Side-chain replacements in an antibody Fv modelled against a UPF0102 protein

The surface covered by the binder centred on one helix of the UPF0102 protein RT761_00070 from Atribacterota. Charged at one end and largely hydrophobic in the middle, the helix was flanked by two loops and an aromatic patch on a strand.

Target sequence: MESTSKRIGQMGEEIASRIVTRRGKMKIIERNYRSRIGEIDIIARDRNTLVFIEVKTRAVLNAGFPEDSVTQYKQEKIRKVALYYLMSHGYNPNSIVFRFDVVSITFTGNDFAHPSIKYYKNAF

Starting Fv: VH: QVQLVQSGAEVKKPGSSVKVSCKASGGTFSDYRIHWVRQAPGQGLEWMGIIHPKRGVTYYNQRFKGRVTITADESTSTAYMELSSLRSEDTAVYYCARSPPGSLMLFAMDVWGQGTLVTVSS VL: DIVMTQTPLSLSVTPGQPASISCRSSQSIPKLLGLTLLHWYLQKPGQSPQLLIYEVSNRFSGVPDRFSGSGSGTDFTLKISRVEAEDVGVYYCMQMNPGSTTFGQGTKLEIK

In silico complex, binder last:
Amino acid sequence: MESTSKRIGQMGEEIASRIVTRRGKMKIIERNYRSRIGEIDIIARDRNTLVFIEVKTRAVLNAGFPEDSVTQYKQEKIRKVALYYLMSHGYNPNSIVFRFDVVSITFTGNDFAHPSIKYYKNAF
Amino acid sequence: QVQLVQSGAEVKKPGSSVKVSCKASGGTFSDYRIHWVRQAPGQGLEWMGIIHPKRGVTYYNQRFKGRVTITADESTSTAYMELSSLRSEDTAVYYCARSPPGSLMLFAMDVWGQGTLVTVSS
Amino acid sequence: DIVMTQTPLSLSVTPGQPASISCRSSQSIPKLLGLTLLHWYLQKPGQSPQLLIYEVSNRFSGVPDRFSGSGSGTDFTLKISRVEAEDVGVYYCMQMNPGSTTFGQGTKLEIK
């Protein structure tokens, strides 16, 4: 039986995937990339740019001031996982065009049909 | 405990090739990244290349101009470095070293083999 | 290629005294996805190299806290606050860049 937190996260990742493809016009290369050093939620290509996307999903009782930023620790971890991915897949990290984006998805109350969605290009 | 054990010393003639092995024990070999580094007598360290065994992806120091070939055999947990068209300047101790799996110490070399002396003389 | 120049090439230190080793790159070390992959190694006499510091300033497991690393851009420093007899050997800095990873030429540390 999956936890409520895990189900909410899965919904957020599905929404993020649709945002990336439909509105972002990006091609998803991989979802839920897992390595021994960490994870990347979505890896996508935006023309010549490889995009590493962190998905933040929250369920809140009321609309407050949600923190959409990614901590410096998490940023460094994502950078290391991305570098590991590039090197293990034969990319040249000196010449690759890349960026790190964040998708923030917030469900308020029990309204899971109309989440607040914010997309942060070059978030870090 | 992870160990890297290298093949024994070799004496080679100029123009020939040498293939040095590096057998890993402990841990999961496919998750390692294996570097090769050499050290000429009385000299400093020189990086030769790296292999990611899981996909066989390699990066080489271009100073060797295609003379070096690094391979890996996951079934035997062994990496190999082959250096061709040997010259006297290739006389050195050749080390293998790993970057650890599951670690954020990206491309740092935490475990080193004992070294393999390759002597190139006519 | 990025050339890493270490100074001094040789150091003779009285036990208990500090030591400082400089590593200067010929150009600013490119950050790989925002990461500065500059590492320090020690090769004790007759041994294989061992990792001391990774990514500029992080001590590897088991390395005493008398060792510290710092720097940015082209200038990096390894410091030993109080040299001990076991610290004898050759110290190397290394920058990681796929296809052109380079070491400094080494700094030999000896006890007076």

All structures and outcomes came from calculation, and none was measured in the laboratory. Numbering is sequential along each chain. Binder residues are marked VH or VL, and unmarked residues belong to the target. Each trial was compared with the parent sequence, the best design up to that point.

In the first trial, VH L106I + VL L33A came out behind the starting Fv in the prediction. VH Leu106 had rested against Lys80 and Leu83, while VL Leu33 had filled a hydrophobic pocket formed by Ala82, Leu83, Leu86, Phe98 and Phe100. The variant could not be placed reliably, and neither replacement could be blamed individually.

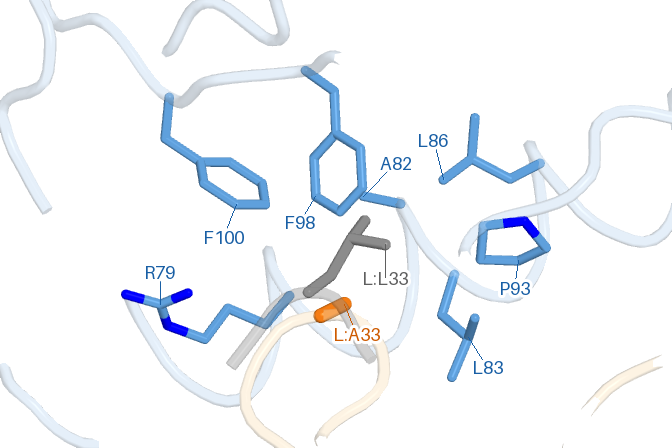
VL L33A is shown near Leu83, Phe98 and Phe100, with the old side chain gray, the new one orange and target residues blue. Only one of the repeated predictions is pictured each time, with dashes for its possible hydrogen bonds; the text follows the consensus of the predictions, so the two can differ.

VH R55N + VH Y59V was far less likely to bind, by the model. VH Arg55 had hydrogen-bonded to His89, and VH Tyr59 had lain across Met87, Gly90 and Tyr91, bonding to the backbone of Met87 and Tyr91. No dependable complex emerged, but the shorter side chains probably could not reach these partners.

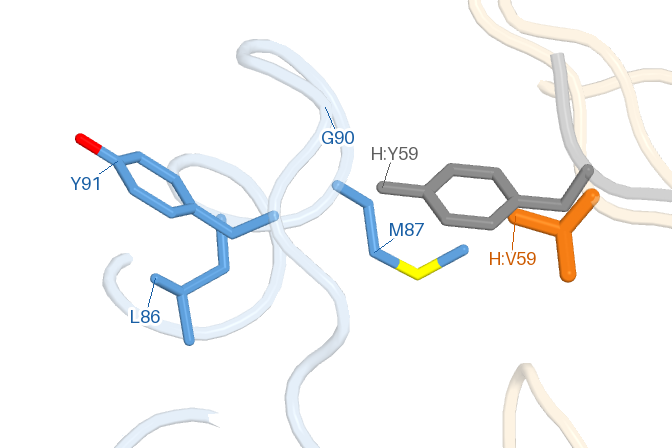
VH Y59V is shown beside Met87, Gly90 and Tyr91.

With VH D31E + VL N97Y, a much weaker binder was expected. Originally, VH Asp31 formed a salt bridge with Arg36 and VL Asn97 a hydrogen bond with Asn94. Since charge was conserved, added length or bulk may have been responsible, although the variant's position on the target was uncertain.

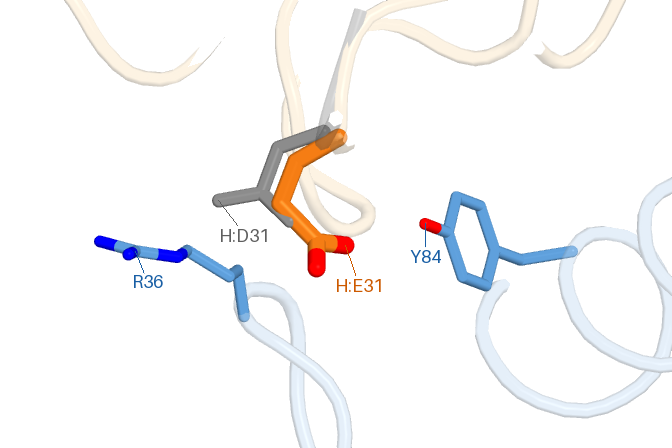
VH D31E is overlaid on the parent pose near Arg36 and Tyr84.

VL L33Q + VL E55N fell far behind in the prediction. Its binding geometry was unresolved, but glutamine would bring a polar amide to the hydrophobic pocket, and asparagine could not keep the salt bridge from VL Glu55 to Lys80. Any relief of repulsion from nearby Glu76 apparently did not compensate.

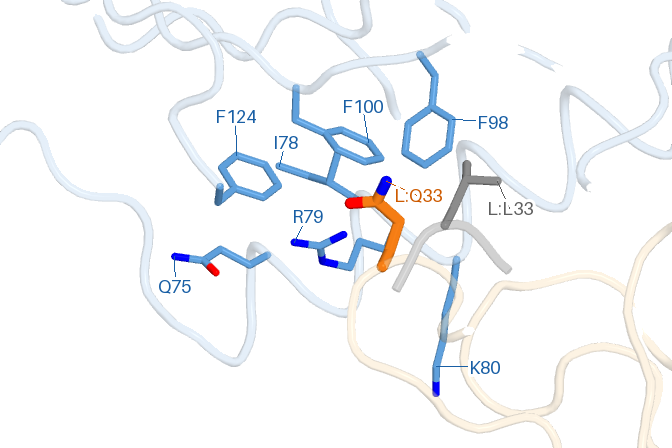
VL L33Q is overlaid on the parent pose near Arg79, Phe98 and Phe100.

The model made VH R55D + VL L32W + VL E55Q much less likely to bind. The replacements removed the arginine that met His89, the leucine lying against Leu83 and Pro93, and the charge paired with Lys80. Without a trustworthy structure, the cause remained open.

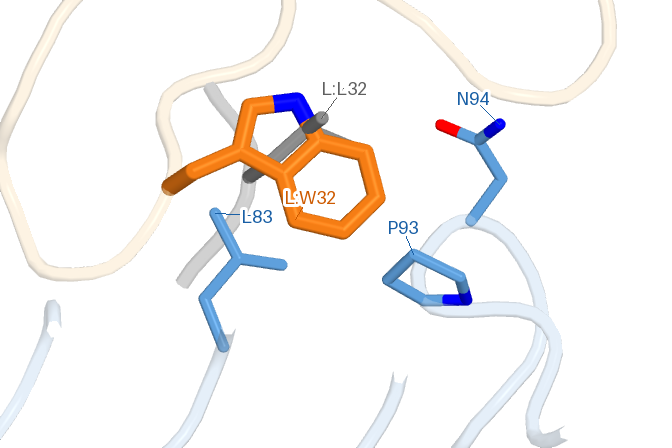
VL L32W is overlaid on the parent pose near Leu83, Pro93 and Asn94.

VH R55Q + VH F107D was expected to be a far weaker binder, leaving the starting Fv as the parent sequence. VH Phe107 had covered Leu83 and Met87, where a carboxylate would presumably be costly to bury. The His89 contact may also have suffered, but no reliable complex was available to check.

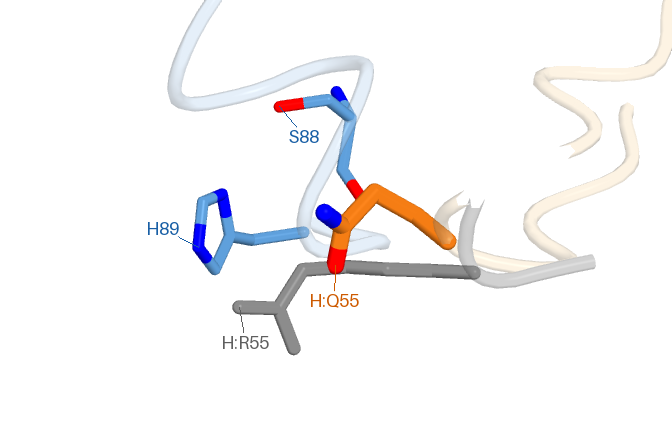
VH R55Q is overlaid on the parent pose near Ser88 and His89.

In the seventh trial, VH R33F + VL N97L came out far ahead in the prediction and became the parent sequence. Whereas VH Arg33 had touched only Tyr84, phenylalanine also reached Met87 and Ser88. VL Leu97 exchanged the hydrogen bond to Asn94 for packing, while VH Leu106 gained contact with Tyr84 and VL Leu32 with Asn94. An aromatic ring plausibly suited this uncharged stretch of helix better than arginine, though neither replacement was tested alone.

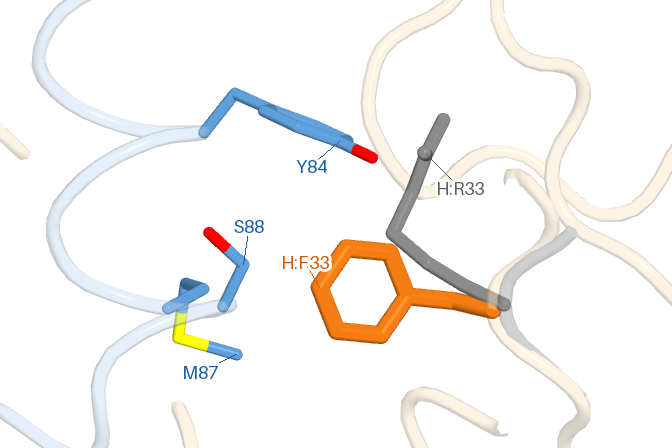
VH R33F is shown against Tyr84, Met87 and Ser88.

VH P100D + VL L33A was more likely to bind, by the model, and both replacements were carried forward. VH Pro100 had lacked a consistent partner, whereas aspartate formed a salt bridge with Arg36. VL Ala33 gave up most of the pocket, touching only Arg79 and Phe98. Elsewhere, VH Pro101 gained contact with Tyr84 as VH Leu106 lost it. The new charge pair may have outweighed the reduced packing, or filling the pocket may have mattered little.

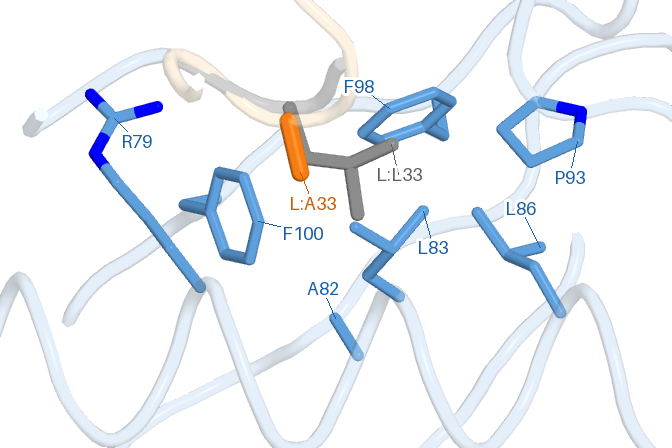
VL L33A is shown among Arg79, Leu83, Leu86, Phe98 and Phe100.

The prediction placed VL L32I + VL A33M + VL L97D behind this new parent sequence. VL Met33 refilled the pocket and extended to Phe52, and VL Asp97 hydrogen-bonded to Asn94. However, packing against Asn94 was lost at VL positions 30, 32 and 97, suggesting that a fuller pocket could not offset a looser fit on that loop.

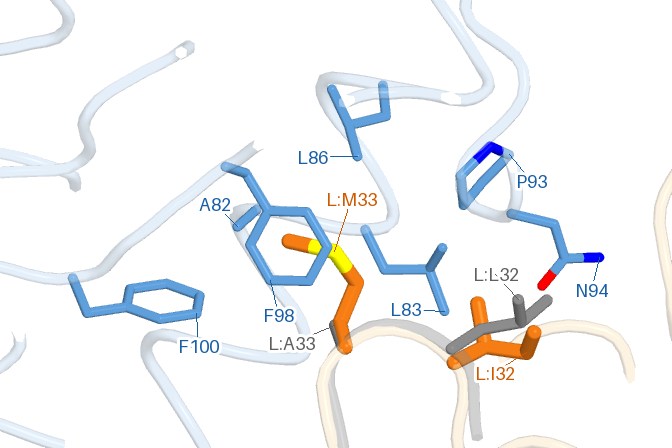
VL A33M and VL L32I are shown with Leu83, Pro93, Asn94 and Phe98.

A weaker binder was expected from VH D31Y + VH V57Q. VH Tyr31 still lay against Arg36 but offered no complementary charge. VH Gln57 kept Ser88 and Gly90 while losing valine's contact with His89, and the hydrogen bond from VH Arg55 to His89 also disappeared. Either site could have accounted for the decline.

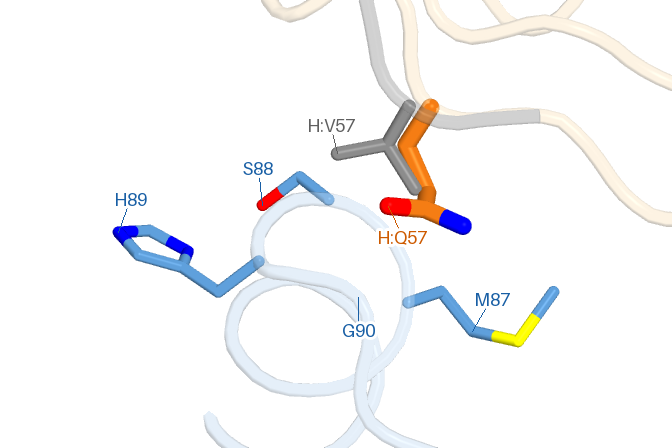
VH V57Q is shown beside Ser88, His89 and Gly90.

Next, VH Y32V + VH L104Y + VL M96F came out ahead in the prediction and was adopted as the parent sequence. VL Phe96 settled against Met87, which methionine had only grazed. VH Tyr104 retained leucine's contacts with Ile37 and Lys80, VH Val32 brushed Arg36 where tyrosine had made no lasting contact, and the VH Asp31 backbone gained a hydrogen bond to Tyr84. Better coverage of the helix was a reasonable explanation, but the credit belonged to the combination.

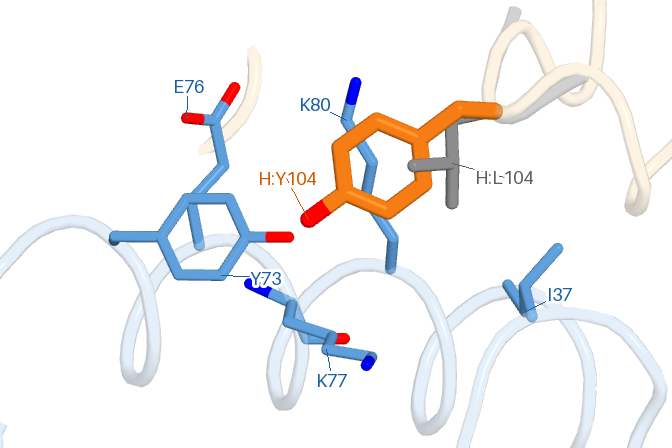
VH L104Y is shown near Ile37, Glu76, Lys77 and Lys80.

By the model, VH D31L + VH Y59Q + VH G102Y was less likely to bind. VH Leu31 could not form the salt bridge to Arg36, and VH Gln59 kept only the bond to the Tyr91 backbone, without the ring's packing. VH Arg55 also lost its bond to His89. VH Tyr102 met Arg36 more fully than glycine had, apparently without making up the difference.

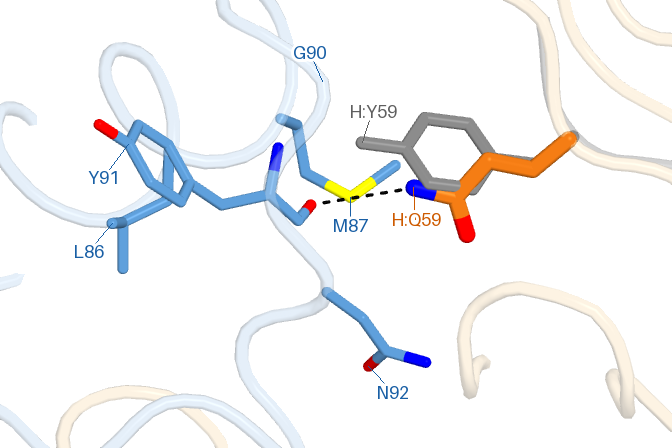
VH Y59Q is shown with Met87, Gly90 and Tyr91.

VH V57A + VH L106E finished about level in the prediction and was not retained. VH Ala57 kept Ser88 but lost His89 and Gly90, while VH Glu106 kept Lys80 and Leu83 but lost Ile37 and Tyr84. The lost contacts may have been minor, or offset by placing an acid near Lys80, although no salt bridge appeared.

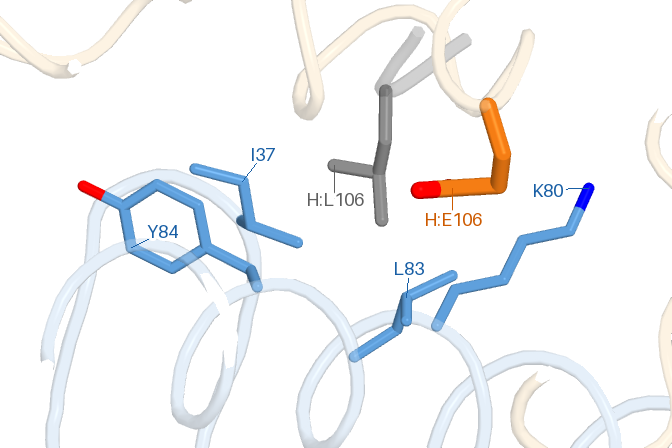
VH L106E is shown among Ile37, Lys80, Leu83 and Tyr84.

For VH D100K + VL L32V, the expectation was a much weaker binder. VH Lys100 put a positive charge beside Arg36 in place of the salt bridge, and VL Val32 no longer reached Asn94. Charge repulsion was a likely contributor, though the same Asn94 contact had been lost with VL Ile32, in another variant that fell behind.

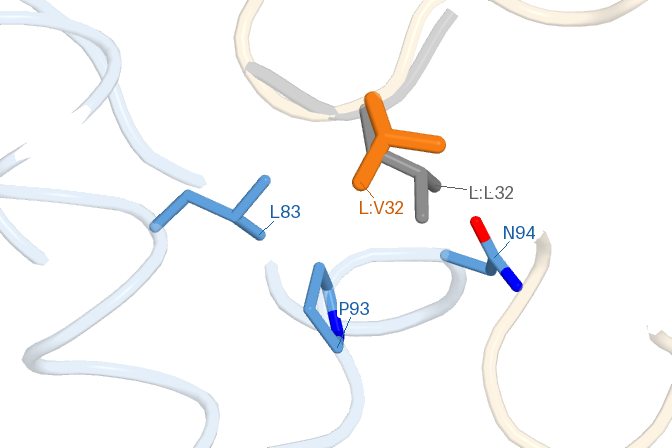
VL L32V is shown beside Leu83, Pro93 and Asn94.

VH G102S + VH Y104D was about as likely to bind, by the model, as the parent sequence, which was kept. VH Ser102 hydrogen-bonded to Arg36 and leaned on Ile37, both only skimmed by glycine. VH Asp104 preserved the backbone bond to Lys80 and traded ring packing for a salt bridge with it, but sat close to Glu76. These gains and penalties seemed to cancel.

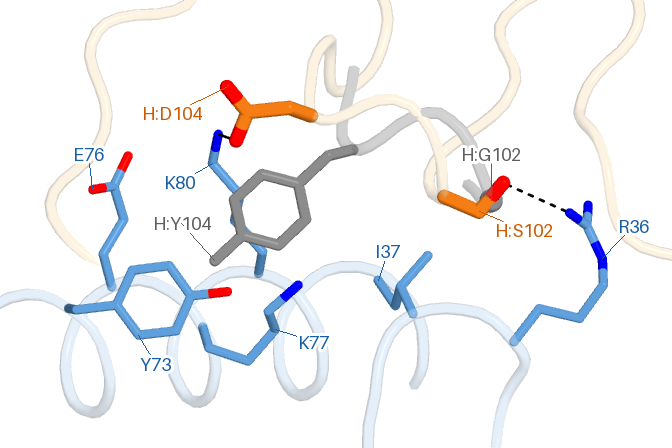
VH Y104D and VH G102S are shown with Arg36, Ile37, Glu76 and Lys80.

VH H52Y + VL A33F came out behind in the prediction. VH Tyr52 reproduced histidine's contacts with Tyr84 and Ser88, but VH Arg55 and VH Val57 both lost Ser88, perhaps displaced by the larger ring. VL Phe33 filled the pocket while giving up alanine's backbone hydrogen bond to Arg79. As with methionine, a fuller pocket did not ensure a better result.

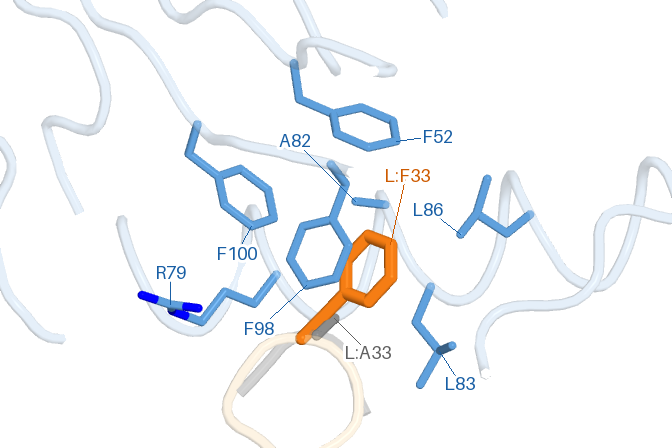
VL A33F is shown among Phe52, Arg79, Leu86, Phe98 and Phe100.

VH F33W + VH L106E left the expected binding essentially unchanged and was not carried forward. VH Trp33 still covered Met87 and Ser88, and VH Glu106 again touched Lys80 and Leu83, but both positions lost Tyr84. The helix thus appeared to tolerate a larger aromatic ring, at least in this pairing.

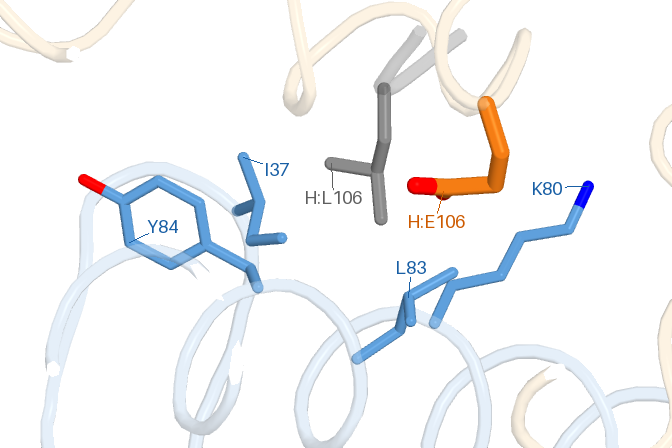
VH L106E is shown near Ile37, Lys80, Leu83 and Tyr84.

The best design of the series was that of the eleventh trial, which stood far ahead of the starting Fv in the prediction and had a confidently modelled interface. It carried Y32V + R33F + P100D + L104Y in VH and L33A + M96F + N97L in VL.

Final Fv: VH: QVQLVQSGAEVKKPGSSVKVSCKASGGTFSDVFIHWVRQAPGQGLEWMGIIHPKRGVTYYNQRFKGRVTITADESTSTAYMELSSLRSEDTAVYYCARSDPGSYMLFAMDVWGQGTLVTVSS VL: DIVMTQTPLSLSVTPGQPASISCRSSQSIPKLAGLTLLHWYLQKPGQSPQLLIYEVSNRFSGVPDRFSGSGSGTDFTLKISRVEAEDVGVYYCMQFLPGSTTFGQGTKLEIK

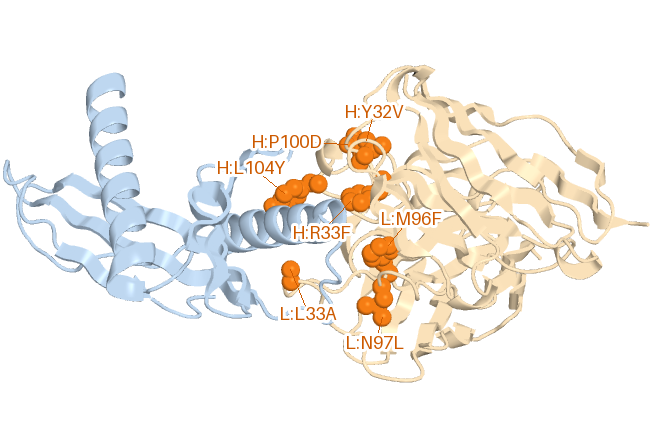
The whole final complex is shown with the target pale blue, the binder pale orange and side chains differing from the start as orange spheres.

Although every replacement was judged in company, the predictions favored aromatic side chains over Leu83, Tyr84 and Met87, supplied by VH Phe33, VH Phe107 and VL Phe96, with VH Tyr59 bonding to the backbone at the end of the helix and VH Arg55 to His89. They also favored acids facing the basic residues, namely VH Asp31 and VH Asp100 at Arg36 and VL Glu55 at Lys80, and leucines at VL positions 32 and 97 against Asn94. VH positions 57, 102, 104 and 106 appeared more permissive, and alanine sufficed at VL position 33. By the model, the changes to avoid were a positive charge beside Arg36, charged or polar groups on the hydrophobic patches, and loss of the ring at VH position 59.